# A nanobody against a helical face of kinesin light chain

A histidine sat partway along a helix of the target, with leucines on the turns to either side, making a polar interruption in a greasy stripe. The target was kinesin light chain from Petrosaviidae, possibly just one domain of it, and the binder was a 122-residue nanobody. Every structure and binding effect you will meet here was computed, and none was measured.

Target sequence: MSKDPKDQSVLMLHLAVTLYHLRQDEEAEKLALEVVQVREESFGKKSLPVGEALDCLVSIQTRLEREDSGILANLKRILSIQEELGCRNEEILTTLKKLLFYVNKMGLKDEKPALQRRLHYLKTRLKQRIPV

Starting nanobody: QVQLQESGGGLVQAGGSLRLSCAVSGSISSIDILGWYRQAPGKQREFVASITSDGDTLYRDSVKGRFTISRDNAKNTVYLQMNSLKPEDTAVYYCNAENLTATNPKDRYSYWGQGTQVTVSS

Here is the predicted structure of the unmutated complex.
Amino acid sequence: MSKDPKDQSVLMLHLAVTLYHLRQDEEAEKLALEVVQVREESFGKKSLPVGEALDCLVSIQTRLEREDSGILANLKRILSIQEELGCRNEEILTTLKKLLFYVNKMGLKDEKPALQRRLHYLKTRLKQRIPV
Amino acid sequence: QVQLQESGGGLVQAGGSLRLSCAVSGSISSIDILGWYRQAPGKQREFVASITSDGDTLYRDSVKGRFTISRDNAKNTVYLQMNSLKPEDTAVYYCNAENLTATNPKDRYSYWGQGTQVTVSS
């Protein structure tokens, strides 16, 4: 009878994604926020499952045109998780591109050069380290 | 190509039962989530129930205790047992299958059946 919150959060995230495809974005957001909370409690705030839920939430909130500062904060959380847990460079690059978009949009001049350098470095590393 | 075929819909009196089936066919190597959605005329399509390959389930609150989702992985078939049916359960019921790999909504692919009509009369 007891339902494991970790397993339930998988079904809930998939539902949020389906609601997003059905253009029911506000319901999708509500559910994605709940998934983030459940996963923070179940796996810890700096965990891959939280990062995955946050990435889904950012996509939904971007289409809903939610507050830029909130979306930026969530992207910074995603990047922190990805770098600490050693995610693939391609995933980190995608997050950096999203971060740079919002930094430009918000006029955050002091943050822009460091992000551009990190993004360039990662692009260069990916071209140079293509495995055989 | 993935195809979903629903069956088992029909007309039933309030308080009655129906069992819906959805056969999944085609080149599907990693369908993890199967589910049922429904849509009444003039309303948005709404979630009813979903199930993972491991048997974990999620239900819309209004159907908990009345509906049971189950799946037969060997047959690639999902079922919805619908008990204690009410007129508000009247809708076209759609089977849904989703691939494993994407948490980003823009990268997600969903497969839908064509639907089966369920009509609950008072």

That histidine was the target's His14, and the stripe ran through Leu11, Leu15, Thr18 and Leu22. Numbering is sequential along each chain and follows no antibody scheme. Each mutant carried one swap in the nanobody and was compared with the parent, meaning the best design up to that point.

## Along the histidine's helix

Variant S50F behaved, in the prediction, as a severely compromised binder. Ser50, in CDR2, had only grazed the target's Leu11, and with phenylalanine there the complex could not be modelled with confidence. A light contact need not mean spare room, and the ring may simply have been too large.

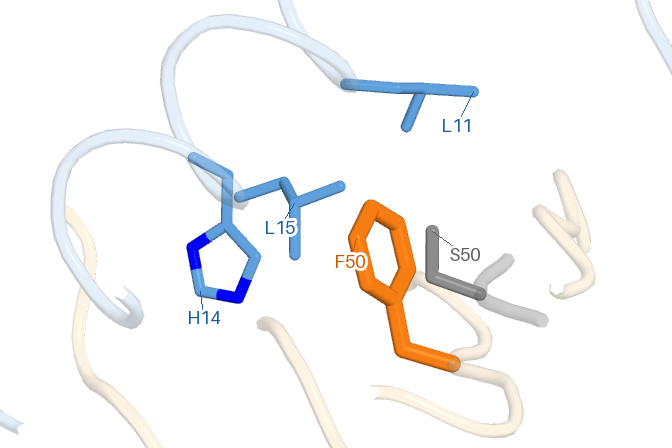
The S50F swap beside target Leu11, His14 and Leu15, with the old side chain gray, the new one orange and the target's residues blue. Here and below, any dashes link polar atoms that lie close in one sampled model; the description keeps to bonds found in a majority of the models.

When the binder carried I33S, its predicted affinity fell sharply. Ile33, in CDR1, had rested against the target's Leu11 and His14. The serine mutant gave no reliable arrangement to inspect, but a small polar group would presumably have left both residues poorly covered.

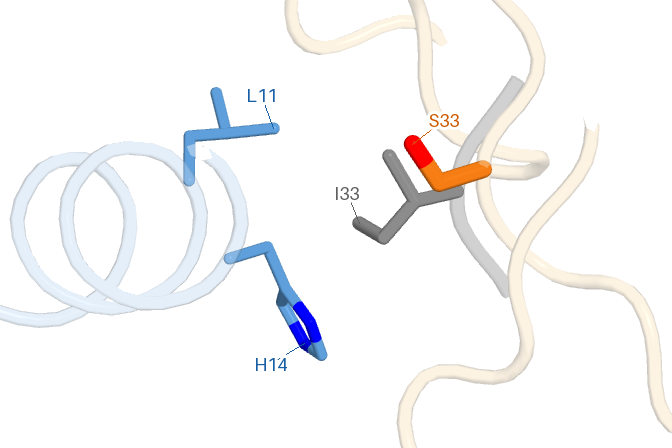
The I33S swap with target Leu11 and His14.

With R108W, modelled binding weakened greatly. Arg108, in CDR3, had hydrogen-bonded to the target's His14 while lying along that residue and Val17. No trustworthy complex emerged with tryptophan. I would infer that a broad, rigid ring could not reproduce the flexible reach and polar tip of arginine.

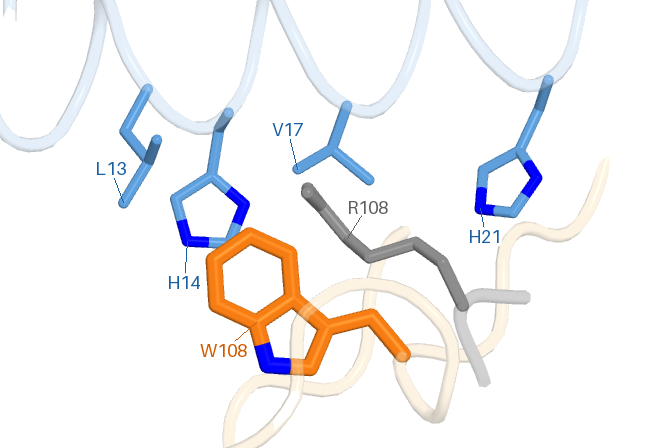
The R108W swap among target Leu13, His14, Val17 and His21.

The sequence containing L58Y was predicted to bind about as tightly as the parent. Leu58, in CDR2, had nestled against the target's Leu11 and Met12, and tyrosine kept those contacts while extending to Leu15. The ring apparently suited this nonpolar patch, but its extra reach brought no clear gain, so leucine stayed.

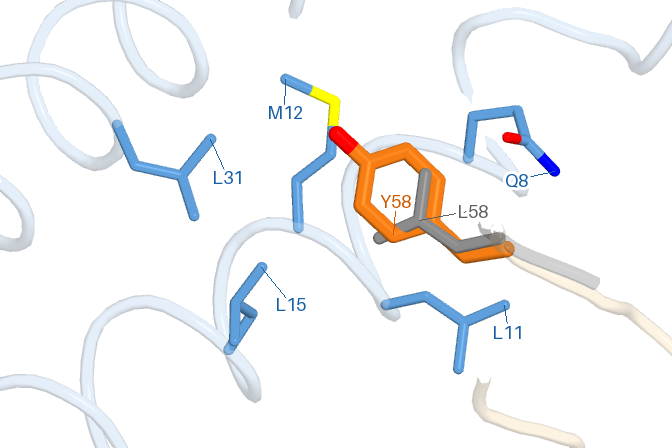
The L58Y swap with target Gln8, Leu11, Met12, Leu15 and Leu31.

Variant I33L came out as a weaker binder in the calculation. Leucine still met the target's His14 but lost the contact that isoleucine had made with Leu11. These side chains are isomers that branch at different carbons, so the position seemed to depend on shape as well as greasiness. Ile33 was kept.

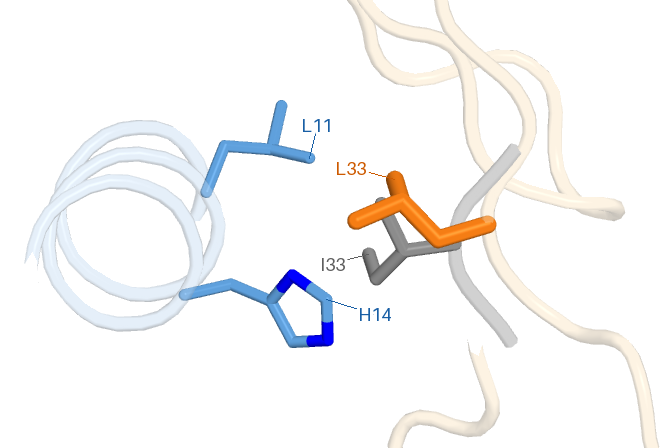
The I33L swap next to target Leu11 and His14.

## CDR2 and the target's amino-terminal end

Once the binder carried D56E, its computed affinity rose. Asp56, in CDR2, had sat close to the like charge of the target's Asp7. Glutamate remained near that charge, but it also settled against Asp7 and hydrogen-bonded to the target's Ser2. The extra methylene probably let the side chain reach useful partners despite the repulsion. This mutant became the parent.

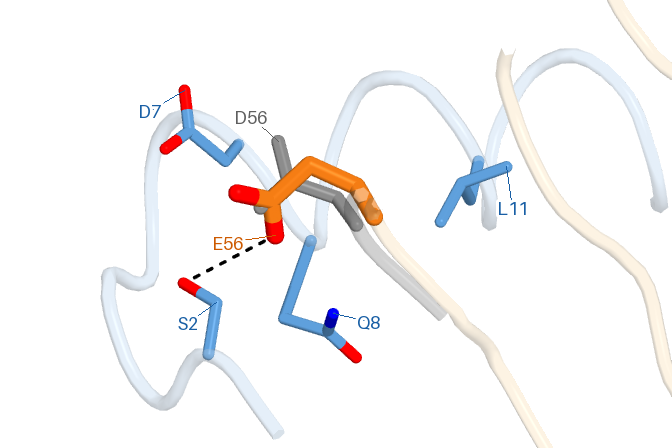
The D56E swap with target Ser2, Asp7, Gln8 and Leu11.

With L58P, predicted binding dropped steeply. The binder gave up the leucine that had covered the target's Leu11 and Met12, and no dependable pose was found. Proline reaches less far, constrains the backbone and lacks an amide hydrogen, any of which could have unsettled this stretch of CDR2.

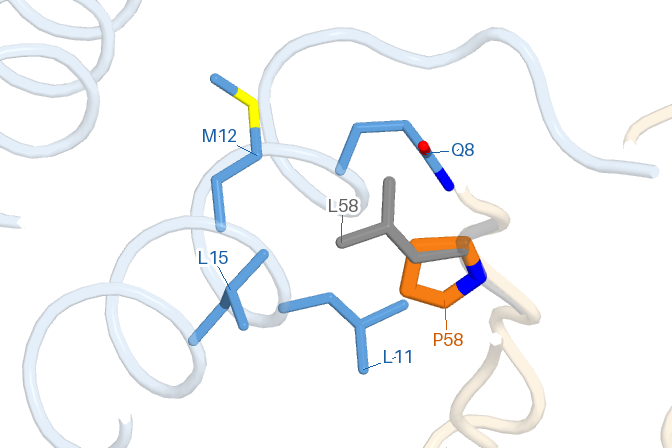
The L58P swap, laid onto the earlier design's pose, with target Gln8, Leu11, Met12 and Leu15.

The sequence containing L58V bound far more loosely in the model. Here too, leucine's contacts with the target's Leu11 and Met12 gave way to an uncertain complex. Valine is nonpolar, but it is shorter and branches right beside the backbone. Since tyrosine had been tolerated, the patch likely needed a side chain with enough reach. Leu58 remained.

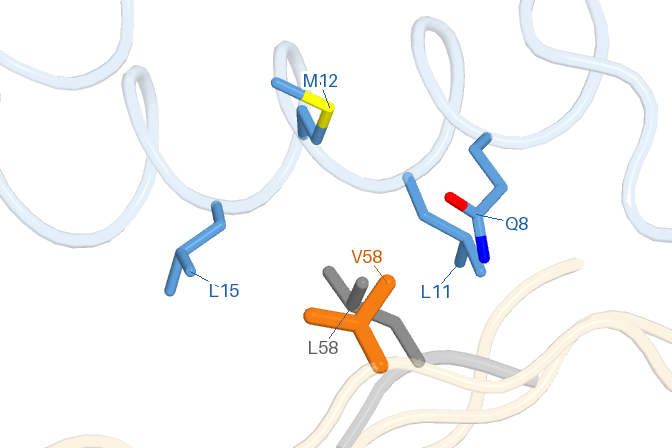
The L58V swap facing target Gln8, Leu11, Met12 and Leu15.

## CDR3 and the neighbouring helices

Variant E98I was predicted to be an improved binder. Glu98, in CDR3, had hydrogen-bonded to the target's Thr18, whereas isoleucine leaned on His14. Partly burying a carboxylate costs it its water, and that bond may not have repaid the cost.

The interface shifted elsewhere too. The binder's Thr57 gained hydrogen bonds to the target's Lys3. In CDR3, Pro105 left the target's Tyr20 and Ser59, and Lys106 took over its backbone hydrogen bond to His21. The benefit may therefore have been partly indirect. The new parent carried D56E/E98I.

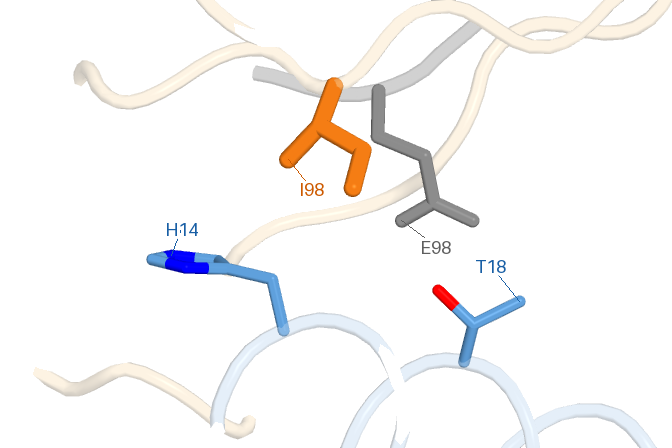
The E98I swap with target His14 and Thr18.

When the binder carried K106A, its expected affinity climbed. Lys106 had touched the target's Ser59 and bonded through its backbone to His21. Alanine kept that bond and tucked against the target's Tyr20, while the binder's Thr103 picked up a contact with Glu91. Shedding a long, charged side chain plausibly let the loop sit more snugly. The parent now carried D56E/E98I/K106A.

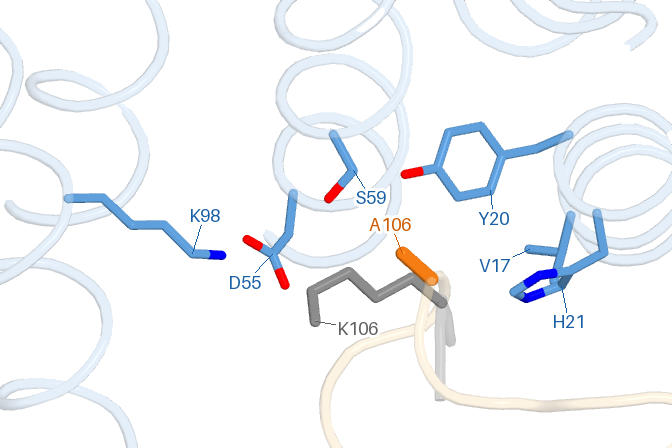
The K106A swap amid target Val17, Tyr20, His21, Asp55, Ser59 and Lys98.

With R108L, computed binding weakened drastically. In this parent, Arg108 both hydrogen-bonded to the target's His14 and formed a salt bridge with Glu52. Leucine could do neither and merely brushed His21. Over in CDR2, Glu56 traded the target's Gln8 and Leu11 for Ser2, and Thr57 lost a hydrogen bond to Lys3. Removing the polar anchor seemed to disturb the whole fit.

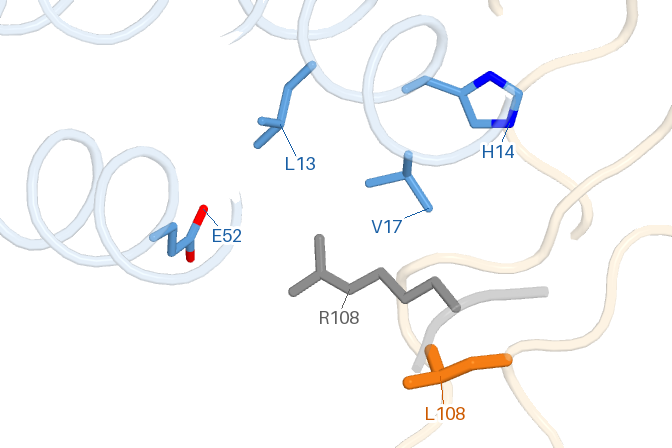
The R108L swap with target Leu13, His14, Val17 and Glu52.

The sequence containing T103S bound with essentially unchanged tightness in the prediction. Thr103, in CDR3, had lain against the target's Glu91, and serine, lacking the methyl group, only skimmed it. That contact evidently contributed little, and the parent kept its threonine.

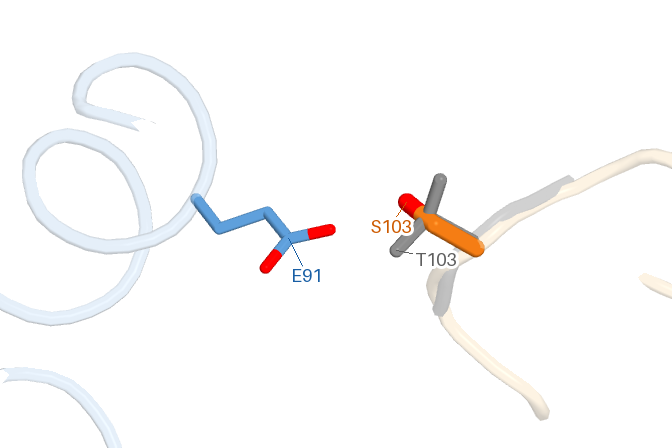
The T103S swap beside target Glu91.

Variant A106T was modelled as roughly equivalent to the parent. Threonine preserved alanine's contact with the target's Tyr20 and its backbone bond to His21, then added contacts with Cys56 and Ser59, including a hydrogen bond to the serine. The richer contacts do not explain the flat result, though a hydroxyl that trades water for a protein partner often gains little. Ala106 stayed.

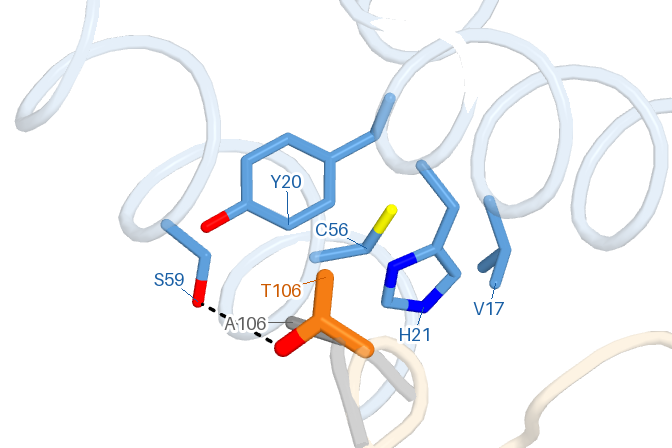
The A106T swap with target Val17, Tyr20, His21, Cys56 and Ser59.

## Across the CDR2 and CDR3 contacts

When the binder carried L58E, its predicted affinity plunged. Glutamate still touched the target's Leu11 and made a hydrogen bond to Gln8, but it lost Met12. The binder's Glu56 let go of Gln8 and Leu11, and Thr57 lost a bond to Lys3. A new backbone bond from Arg108 to the target's His21 did not compensate. Length alone was apparently insufficient at position 58, where a charge would suit the nonpolar patch poorly.

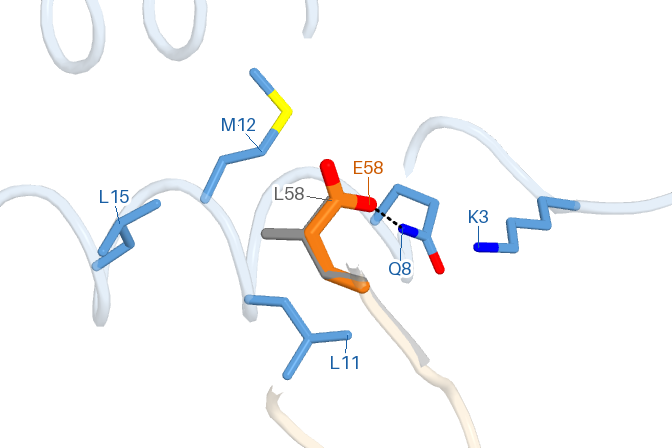
The L58E swap with target Lys3, Gln8, Leu11, Met12 and Leu15.

With P105G, modelled binding weakened. In this parent, Pro105 of CDR3 sat against the target's Glu52, Asp55 and Cys56, and glycine replaced those contacts with a backbone hydrogen bond to Asp55. The binder's Thr103 also left Glu91, although Arg108 gained a backbone bond to His21. Proline probably supplied both contact surface and loop stiffness, and it was retained.

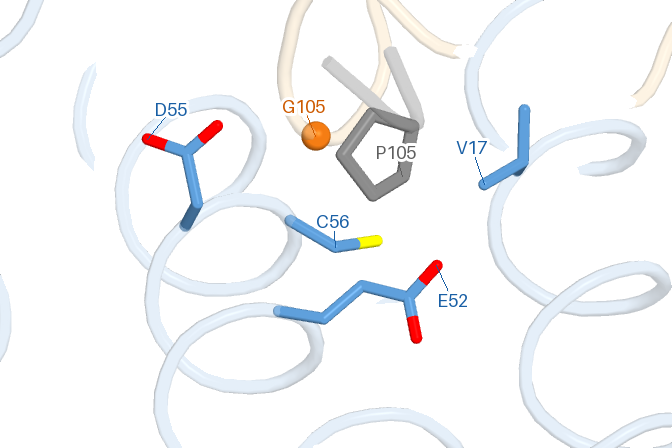
The P105G swap near target Val17, Glu52, Asp55 and Cys56.

The sequence containing R108Q was expected to bind more loosely. Glutamine rested on the target's Val17, with neither the hydrogen bond to His14 nor the salt bridge to Glu52. The loop shifted as well: Pro105 left Glu52, and Ala106 lost Tyr20 and ceded its backbone bond with His21 to Pro105. The penalty was milder than with tryptophan or leucine, yet polarity without arginine's length and charge seemed inadequate.

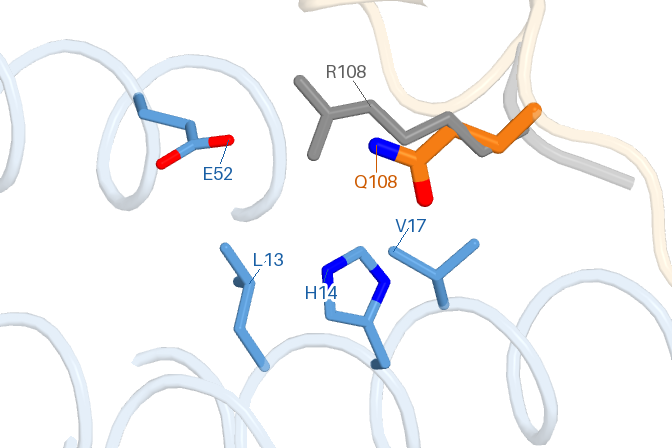
The R108Q swap with target Leu13, His14, Val17 and Glu52.

Variant N96D behaved much like the parent in the calculation. Asn96, at the base of CDR3, had made only glancing contact with the target's Thr18, and the similarly shaped aspartate did the same. The added charge appeared to make little difference there, and the swap was not carried forward.

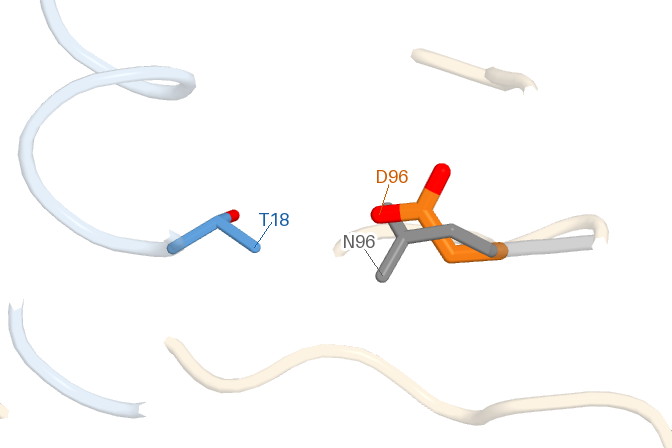
The N96D swap beside target Thr18.

## The interface as a whole

The best design overall carried D56E/E98I/K106A. It was predicted to bind far better than the starting nanobody, and its interface was modelled with confidence.

Final nanobody: QVQLQESGGGLVQAGGSLRLSCAVSGSISSIDILGWYRQAPGKQREFVASITSDGETLYRDSVKGRFTISRDNAKNTVYLQMNSLKPEDTAVYYCNAINLTATNPADRYSYWGQGTQVTVSS

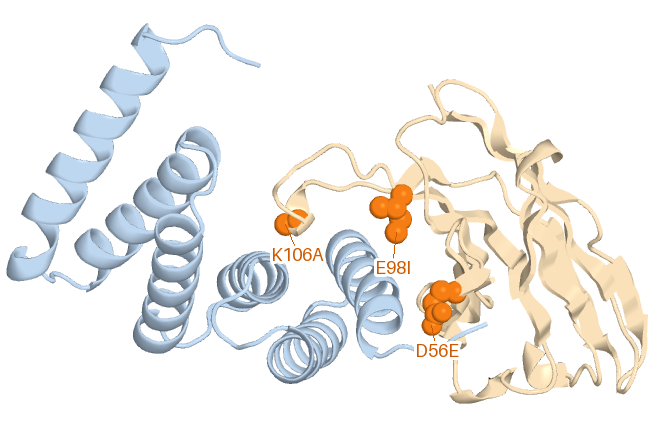
The whole final complex, with the target pale blue, the binder pale orange and the side chains that differ from the start as orange spheres.

So what did this target want? The predictions favored well-fitted nonpolar cover along its central helix. At binder position 33, that meant isoleucine spanning the target's Leu11 and His14. At 58, it meant leucine or tyrosine, long and nonpolar enough to cover Leu11 and Met12, and at 98, isoleucine against His14 in place of an acid. The framework's Tyr37, Phe47 and Trp112 together covered the target's Leu15, Thr18 and Leu22, although no mutant tested them.

Around that core, the predictions favored Arg108 linking the target's His14 and Glu52, and Glu56, which in the final model reached the target's Gln8 and Leu11. In CDR3 they preferred proline at 105 and a compact, uncharged residue at 106, while positions 96 and 103 tolerated conservative swaps. They argued against a large ring at 50, serine or leucine at 33, a short or acidic side chain at 58, glycine at 105, and every replacement tried for Arg108.